The target here is a DUF7587 domain-containing protein, and the sequence shown may be only one domain of it. DUF marks a domain of unknown function. The binder is a nanobody, a single antibody domain that reaches its target mainly through three loops, CDR1, CDR2 and CDR3. The site is one face of a helix, together with a strand that runs out to the end of the target chain.

Target sequence: MAEYGYRYRYFYRVEDEHSQAVTTPGKGISAAGRAGINLGATYGNQAEELRWNLQNHLDWSSNYESPFISAYDDEDVAFSIAEGRKEKLGRQHVTVTKIDVSKVHGQVEFRELRPLAERLGIWIPDKAYHNSEREWIFLHDIPDEAVVGVVEF

Starting nanobody: QVQLQESGGGLVQPGGSLRLSCTASESISSFYLMGWYRQISGKERELVARIFRADGLEDYSDSVKGRFTITRDNTKNTVYLQMNSLKRGDTAVYYCNARRASDNTVENIWGQGTQVTVSS

Folding the sequences together gives this model.
Amino acid sequence: MAEYGYRYRYFYRVEDEHSQAVTTPGKGISAAGRAGINLGATYGNQAEELRWNLQNHLDWSSNYESPFISAYDDEDVAFSIAEGRKEKLGRQHVTVTKIDVSKVHGQVEFRELRPLAERLGIWIPDKAYHNSEREWIFLHDIPDEAVVGVVEF
Amino acid sequence: QVQLQESGGGLVQPGGSLRLSCTASESISSFYLMGWYRQISGKERELVARIFRADGLEDYSDSVKGRFTITRDNTKNTVYLQMNSLKRGDTAVYYCNARRASDNTVENIWGQGTQVTVSS
């Protein structure tokens, strides 16, 4: 718990009707895919699996079911993304979900995106690059107990 | 209730400049987004410029980019719109807008508007 500090305690997920990962009341947030991933992998087949899945997560493939859930460590960044989805992309159902990882009793796995991408030699596409500074990825699920607020845009 | 007070509108010649001000009745740090919209007679209200509380995040409509600049002064509780190289097509009522999260939704607050007329 001490390693999470106040800087890494809160995360903010932007979701719209095109998002793969889905927030369900009473069930938390679930990724579309379930590939077995070791987020800590540094070499070998596990690292190649991680690299491939993260690379495809960032590439917005419509045929790819990502095992990851993207979130941001800054509320104002999340709000700016939500506003852009409404006004620039015409999304009709945009939410920002506040996540408090200190409320998880079990395990939740997450990593900061840019250091992870650098370690894996992954190039972040231009469309995703601006927002990636504050972006974190979570593996598979964020438990309902960590969902502490939702703002509808 | 939060109030937004616009000032600085008026009559100006083409090529001239005006600065609009929007002062909030509360600290503007409570709004994640402030901006200016305009309504040209016979058209729908359209975005002119907006500034997020997050540093370095500003949006401009294509029609004003390079001519208008939005800035924020937290110490004066005020957002400014510097309008340079004004054109007759910029004639409109300009509205200040502020947004904040409140009770699971976005609270959207509007000023009463200020008239800008560009005419020779």

Numbering is sequential along each chain as shown, so the nanobody positions do not follow an antibody scheme. On the target, the helical part of the site is Asp76, Val77, Phe79, Ser80, Glu83, Gly84, Glu87 and Lys88, with Asp74 in the loop just before it. The other part is Val150, Val151 and Glu152 on the strand, then Phe153 at the chain end. So the surface is rich in acids, with a few greasy patches and one lysine. The structures below, and the direction of every change in binding, came from computation, and no experiment has confirmed them.

Trial 1 made three changes to the starting design: R50Y and F52W in CDR2, and N104D in CDR3. The variant was computed to be strongly unfavorable, so the starting design stayed as the reference. Before the changes, binder Arg50 formed salt bridges with target Glu83 and Glu87, Phe52 lay against Ser80 and Glu83, and Asn104 shared a backbone-to-backbone hydrogen bond with Glu152. The model could not place the variant reliably, so its new contacts are unknown. One likely factor is that tyrosine has no positive charge with which to replace Arg50's salt bridges, but the three changes cannot be separated.

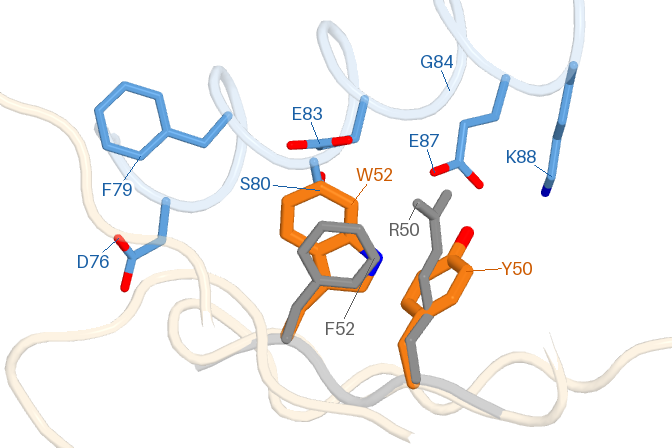
Close-up of R50Y and F52W laid onto the earlier design's pose, with the old side chains gray, the new ones orange, and target residues Asp76, Phe79, Ser80, Glu83, Gly84, Glu87 and Lys88 blue. Each close-up shows one of several predicted models, with close polar atoms joined by dashes; some don't hold up in repeat predictions, and the text doesn't count them.

Trial 2 made E58Q in CDR2 and N104R in CDR3. This pair was more likely to bind, by the model, and became the new reference. Position 58 had no steady contact with the target before or after. Position 104 kept its backbone-to-backbone hydrogen bond with target Glu152, a bond that does not depend on the side chain. The contacts therefore do not explain the gain. Both changes made the binder less negative, which might suit an acidic surface, but that is a tentative reading.

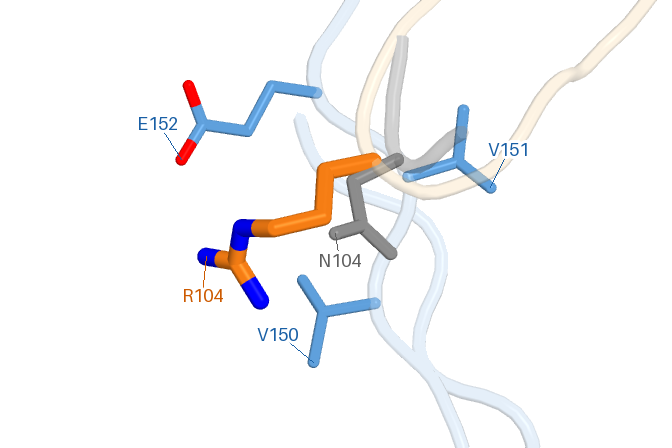
Close-up of N104R, with target residues Val150, Val151 and Glu152 drawn.

Trial 3 combined R53K and A54Y in CDR2 with R104Y in CDR3. It was expected to hurt binding badly, and the reference did not move. In the reference, Arg53 touched target Asp76 and formed a salt bridge with it, Ala54 sat against the same aspartate, and Arg104 held the backbone bond to Glu152. No dependable placement came out for the variant. Tyrosine is far bulkier than alanine and may not have fitted at position 54, though the blame could lie with any of the three.

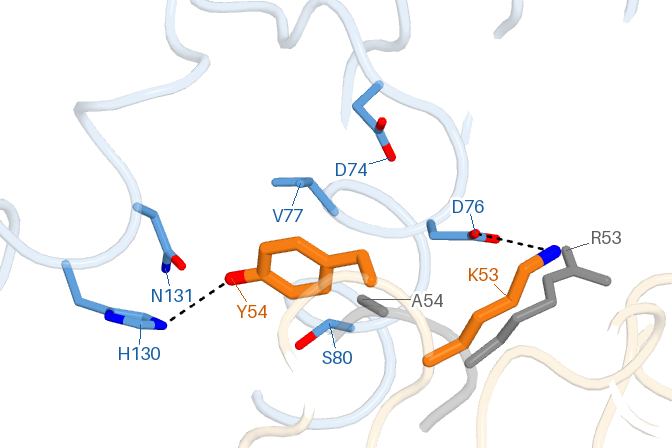
Close-up of R53K and A54Y, with target residues Asp74, Asp76, Val77, Ser80, His130 and Asn131 drawn.

Trial 4 brought S30N in CDR1, A54L in CDR2 and D103G in CDR3. The set was computed to be favorable, and all three changes were carried into the reference. Leu54 still touched target Asp76 and now reached Val77 as well. Asn30, like Ser30, made no steady contact, while Gly103 had only slight contact with Val150 and Val151. There were losses too: Arg50 kept touching Glu87 but no longer formed a salt bridge with it, and the Thr105 side chain gave up a hydrogen bond to the backbone of Glu152. The larger greasy side chain beside Val77 is a plausible source of the gain, but no trial isolated it.

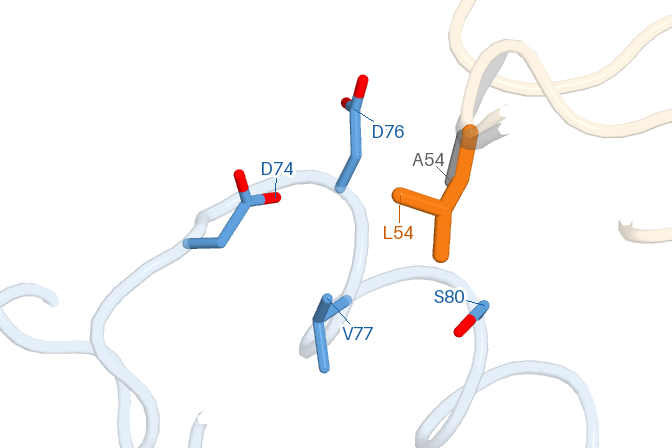
Close-up of A54L, with target residues Asp74, Asp76, Val77 and Ser80 drawn.

Trial 5 was a single change in CDR2, F52I. By the model it was much less likely to bind, and the reference was kept. Phe52 had rested on target Ser80 and Glu83; Ile52 made only faint contact with Asp76 and Ser80. The whole pose also shifted. Tyr32 lost Phe153, Leu33 lost Glu83, and Arg50 lost its salt bridge with Glu83. Isoleucine is smaller than phenylalanine and has no aromatic ring, so it probably filled this spot too poorly to hold the arrangement.

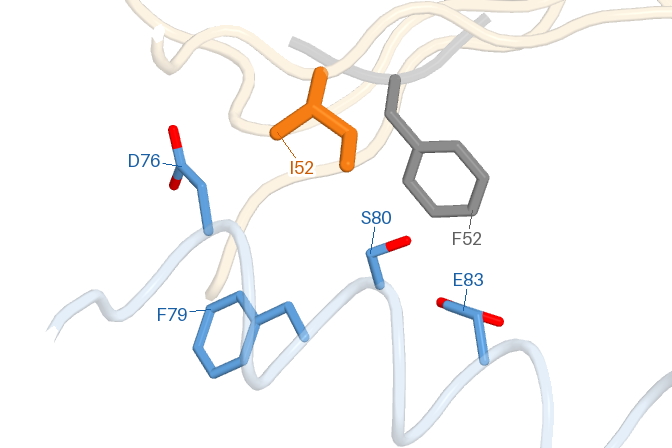
Close-up of F52I, with target residues Asp76, Phe79, Ser80 and Glu83 drawn.

Trial 6 made L33F in CDR1, F52H in CDR2 and R99Y in CDR3. The combination was predicted to be strongly unfavorable and was dropped. All three positions had met target Glu83: Leu33 and Phe52 by packing, Arg99 by packing and a salt bridge. The variant had no trustworthy pose to compare. Losing the positive charge of Arg99 opposite a glutamate is a reasonable suspect, but the trial does not single it out.

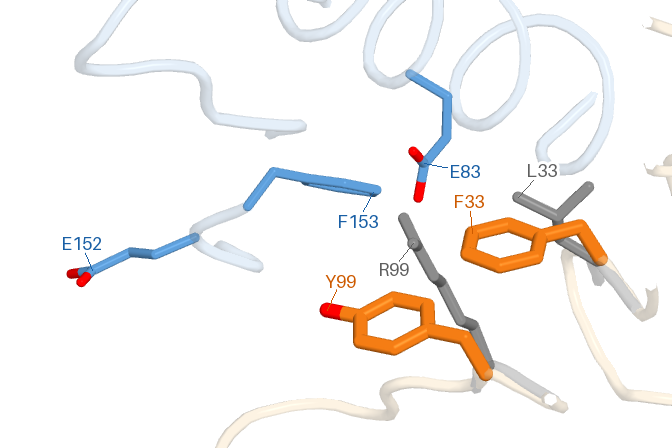
Close-up of L33F and R99Y laid onto the earlier design's pose, with target residues Glu83, Glu152 and Phe153 drawn.

Trial 7 tested R53Y in CDR2 on its own. It was expected to hurt binding severely, so Arg53 stayed. That arginine had formed a salt bridge with target Asp76, and the model found no settled position for the tyrosine variant. Tyrosine is neutral and cannot form that salt bridge, which probably accounts for much of the loss.

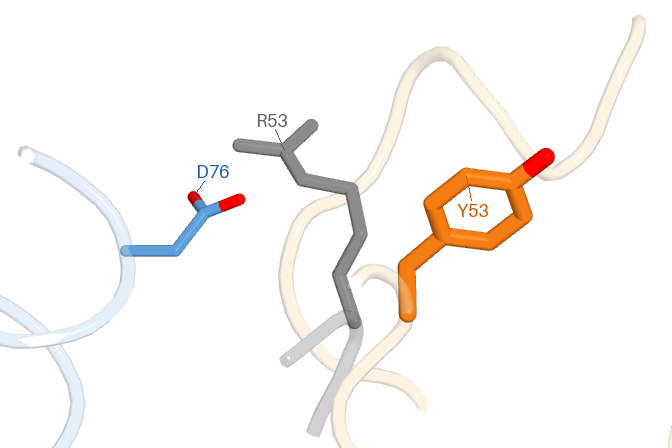
Close-up of R53Y, with target residue Asp76 drawn.

Trial 8 paired Y32H in CDR1 with R99N in CDR3. This was far less likely to bind, by the model, and the reference stood. Tyr32 had packed against target Phe79, Glu83 and Phe153 and hydrogen-bonded to Glu83, while Arg99 packed on and formed a salt bridge with that same glutamate. The variant's pose was too uncertain to read. Asparagine carries no charge to replace Arg99's, and histidine offers a smaller ring than tyrosine; either could have mattered.

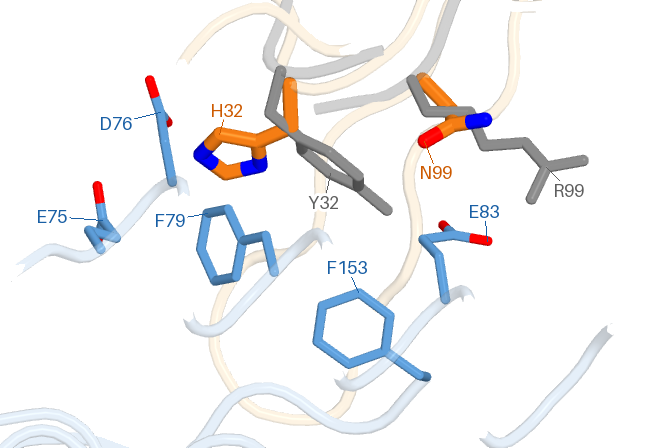
Close-up of Y32H and R99N laid onto the earlier design's pose, with target residues Glu75, Asp76, Phe79, Glu83 and Phe153 drawn.

Trial 9 made F52E and D59F, both in CDR2. It was computed to be very unfavorable, and neither change was kept. Phe52 had packed on target Ser80 and Glu83, and Asp59 had formed a salt bridge with Lys88. Again the model gave no reliable pose. Charge offers a likely reason: Glu52 would put a negative group near Glu83, and Phe59 could not pair with the lysine.

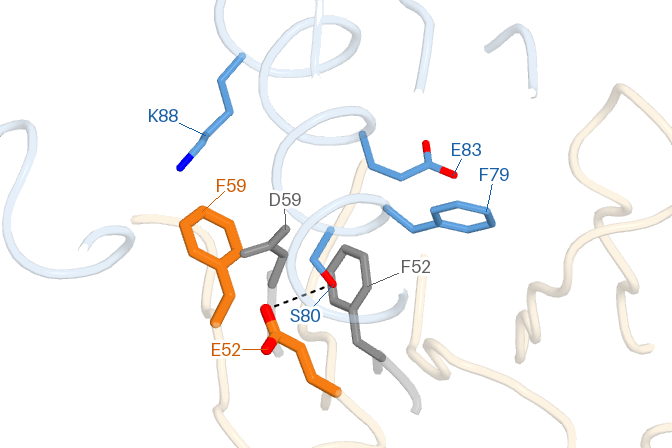
Close-up of F52E and D59F, with target residues Phe79, Ser80, Glu83 and Lys88 drawn.

Trial 10 was D55K in CDR2, alone. It was expected to help, and Lys55 joined the reference. Neither Asp55 nor Lys55 had a steady contact with the target, so the contacts leave the gain unexplained. Swapping a negative charge for a positive one near an acidic surface may have helped at longer range, but that is only a possibility.

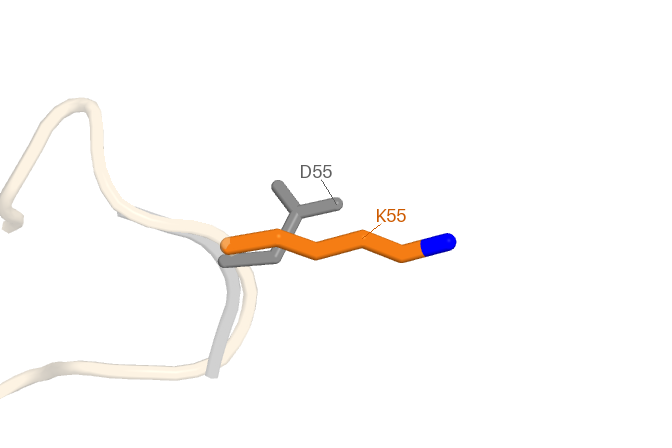
Close-up of D55K, where no target residue is close enough to be drawn.

Trial 11 changed CDR1 by Y32L only. The model made it much less likely to bind, and Tyr32 was retained. That tyrosine packed on target Phe79, Glu83 and Phe153 and hydrogen-bonded to Glu83. With leucine there, no firm pose emerged. Leucine is greasy but has neither an aromatic ring nor a hydroxyl, so it probably could not do both of tyrosine's jobs.

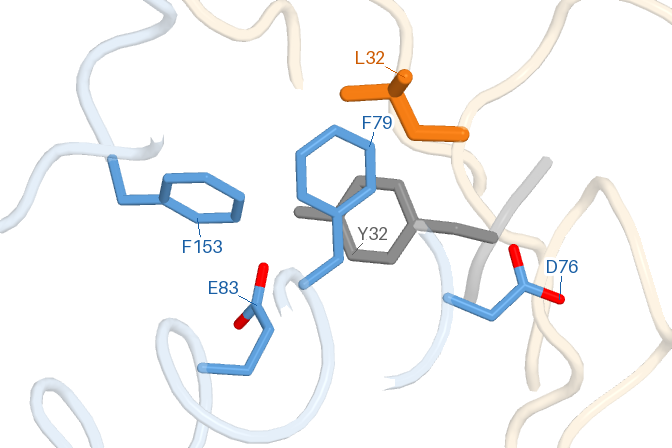
Close-up of Y32L, with target residues Asp76, Phe79, Glu83 and Phe153 drawn.

Trial 12 returned to position 53 in CDR2 with R53H. It was predicted to be far worse than the reference, which stayed as it was. Arg53 had packed on target Asp76 and formed a salt bridge with it; His53 only grazed that residue. Some contacts were gained: Tyr37 hydrogen-bonded to Glu87, Arg50 formed a salt bridge with Glu87, and Phe52 touched Asp76. Others went: Phe52 left Glu83, Leu54 left Val77, and Asp59 lost its salt bridge with Lys88. Histidine is shorter than arginine and often uncharged, so it was probably a weak partner for Asp76.

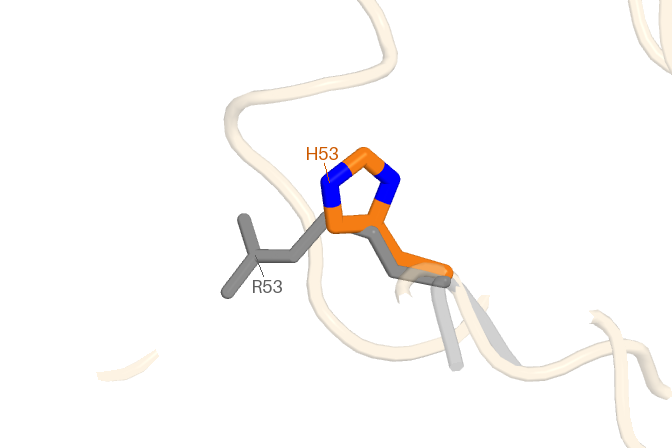
Close-up of R53H with the old binder laid onto the new pose, where no target residue is close enough to be drawn.

Trial 13 combined L33F in CDR1 with R50I and F52I in CDR2. The result was computed to be strongly unfavorable, and the reference was unchanged. Phe33 still packed on target Glu83, as Leu33 had. Ile50, however, had no steady contact where Arg50 had formed a salt bridge with Glu83, and Ile52 only brushed Ser80. Lys55 picked up a salt bridge with Glu133, which evidently did not compensate. F52I had already been harmful alone, and an uncharged residue at position 50 may have added to the loss.

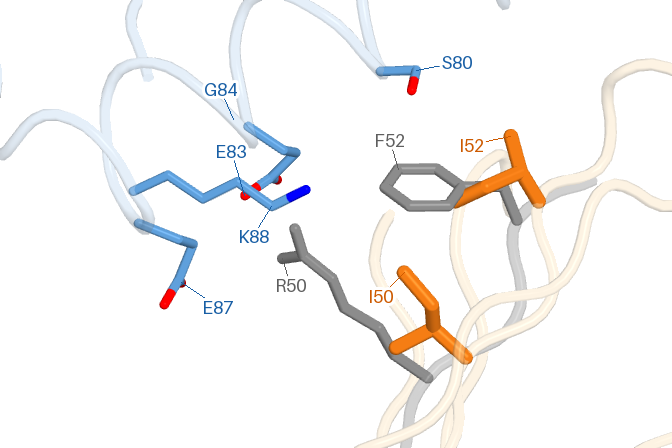
Close-up of R50I and F52I, with target residues Ser80, Glu83, Gly84, Glu87 and Lys88 drawn.

Trial 14 made Y32F in CDR1 and R50P in CDR2. Together they were expected to hurt binding greatly, so both were discarded. Phe32 kept the packing on target Phe79, Glu83 and Phe153 but lost the hydrogen bond to Glu83. Pro50 made no steady contact, so the salt bridge from Arg50 to Glu83 was gone as well. Two polar links to one glutamate disappeared at once, a likely cause, though their shares cannot be told apart.

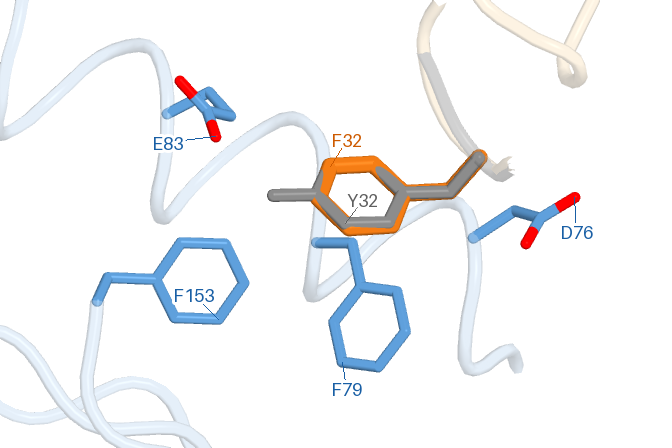
Close-up of Y32F, with target residues Asp76, Phe79, Glu83 and Phe153 drawn.

Trial 15 made K55E and Q58I in CDR2 with R104N in CDR3. The model called it about even with the reference, and the changes were not adopted. Positions 55 and 58 still had no steady contact. Asn104 kept the backbone-to-backbone hydrogen bond with target Glu152 but lost the salt bridge that Arg104 had formed there. That salt bridge may therefore be worth little, or another of the changes may have offset its loss.

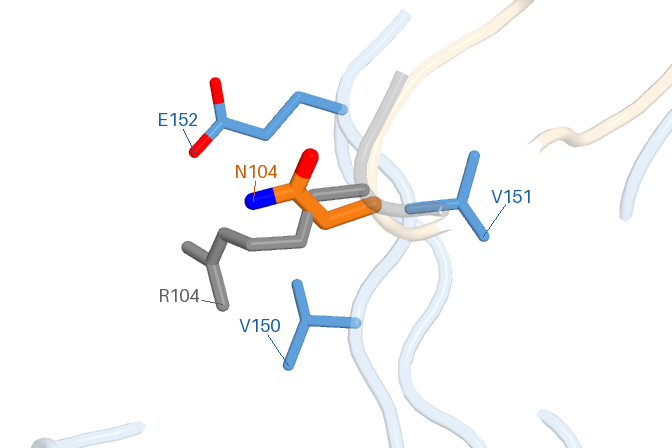
Close-up of R104N, with target residues Val150, Val151 and Glu152 drawn.

The best design overall was the one from trial 10. It differs from the start by S30N, A54L, D55K, E58Q, D103G and N104R, and it was predicted to bind far better than the starting nanobody, with a confidently modelled interface.

Best design: QVQLQESGGGLVQPGGSLRLSCTASESISNFYLMGWYRQISGKERELVARIFRLKGLQDYSDSVKGRFTITRDNTKNTVYLQMNSLKRGDTAVYYCNARRASGRTVENIWGQGTQVTVSS

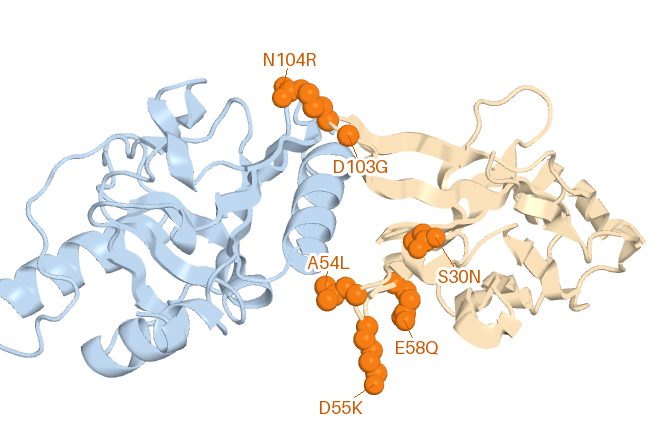
The whole final complex, with the target pale blue, the binder pale orange, and the side chains that differ from the start shown as orange spheres.

For this target, the predictions favor a binder built around the acidic helix. At position 53 they favor arginine, facing target Asp76: tyrosine and histidine each failed alone, and lysine failed only in company, so it is less clearly excluded. Arginines at 50 and 99 both pair with Glu83, and every trial that replaced either with an uncharged residue fared far worse, though always alongside other changes.

Position 52 favors phenylalanine. Isoleucine was harmful by itself, while tryptophan, histidine and glutamate were tried only in combinations that failed. Position 32 favors tyrosine, which offers both a ring for Phe79 and Phe153 and a hydrogen bond to Glu83. Leucine alone was poor there, and phenylalanine, which kept the packing, was tested only together with the loss of Arg50.

Leucine at 54 looks suitable beside Val77, and an acid at 59 suits Lys88, but neither was tested alone. Ala101 and Val106, which pack on Val151 and Phe79 and on Phe153 respectively, were never varied. Away from direct contact, lysine at 55 was favored over aspartate, yet the even result of trial 15 leaves the value of positive charge at 55 and 104 open. What the predictions most clearly advise against is giving up the arginine at 53, the aromatic ring at 52 or the tyrosine at 32.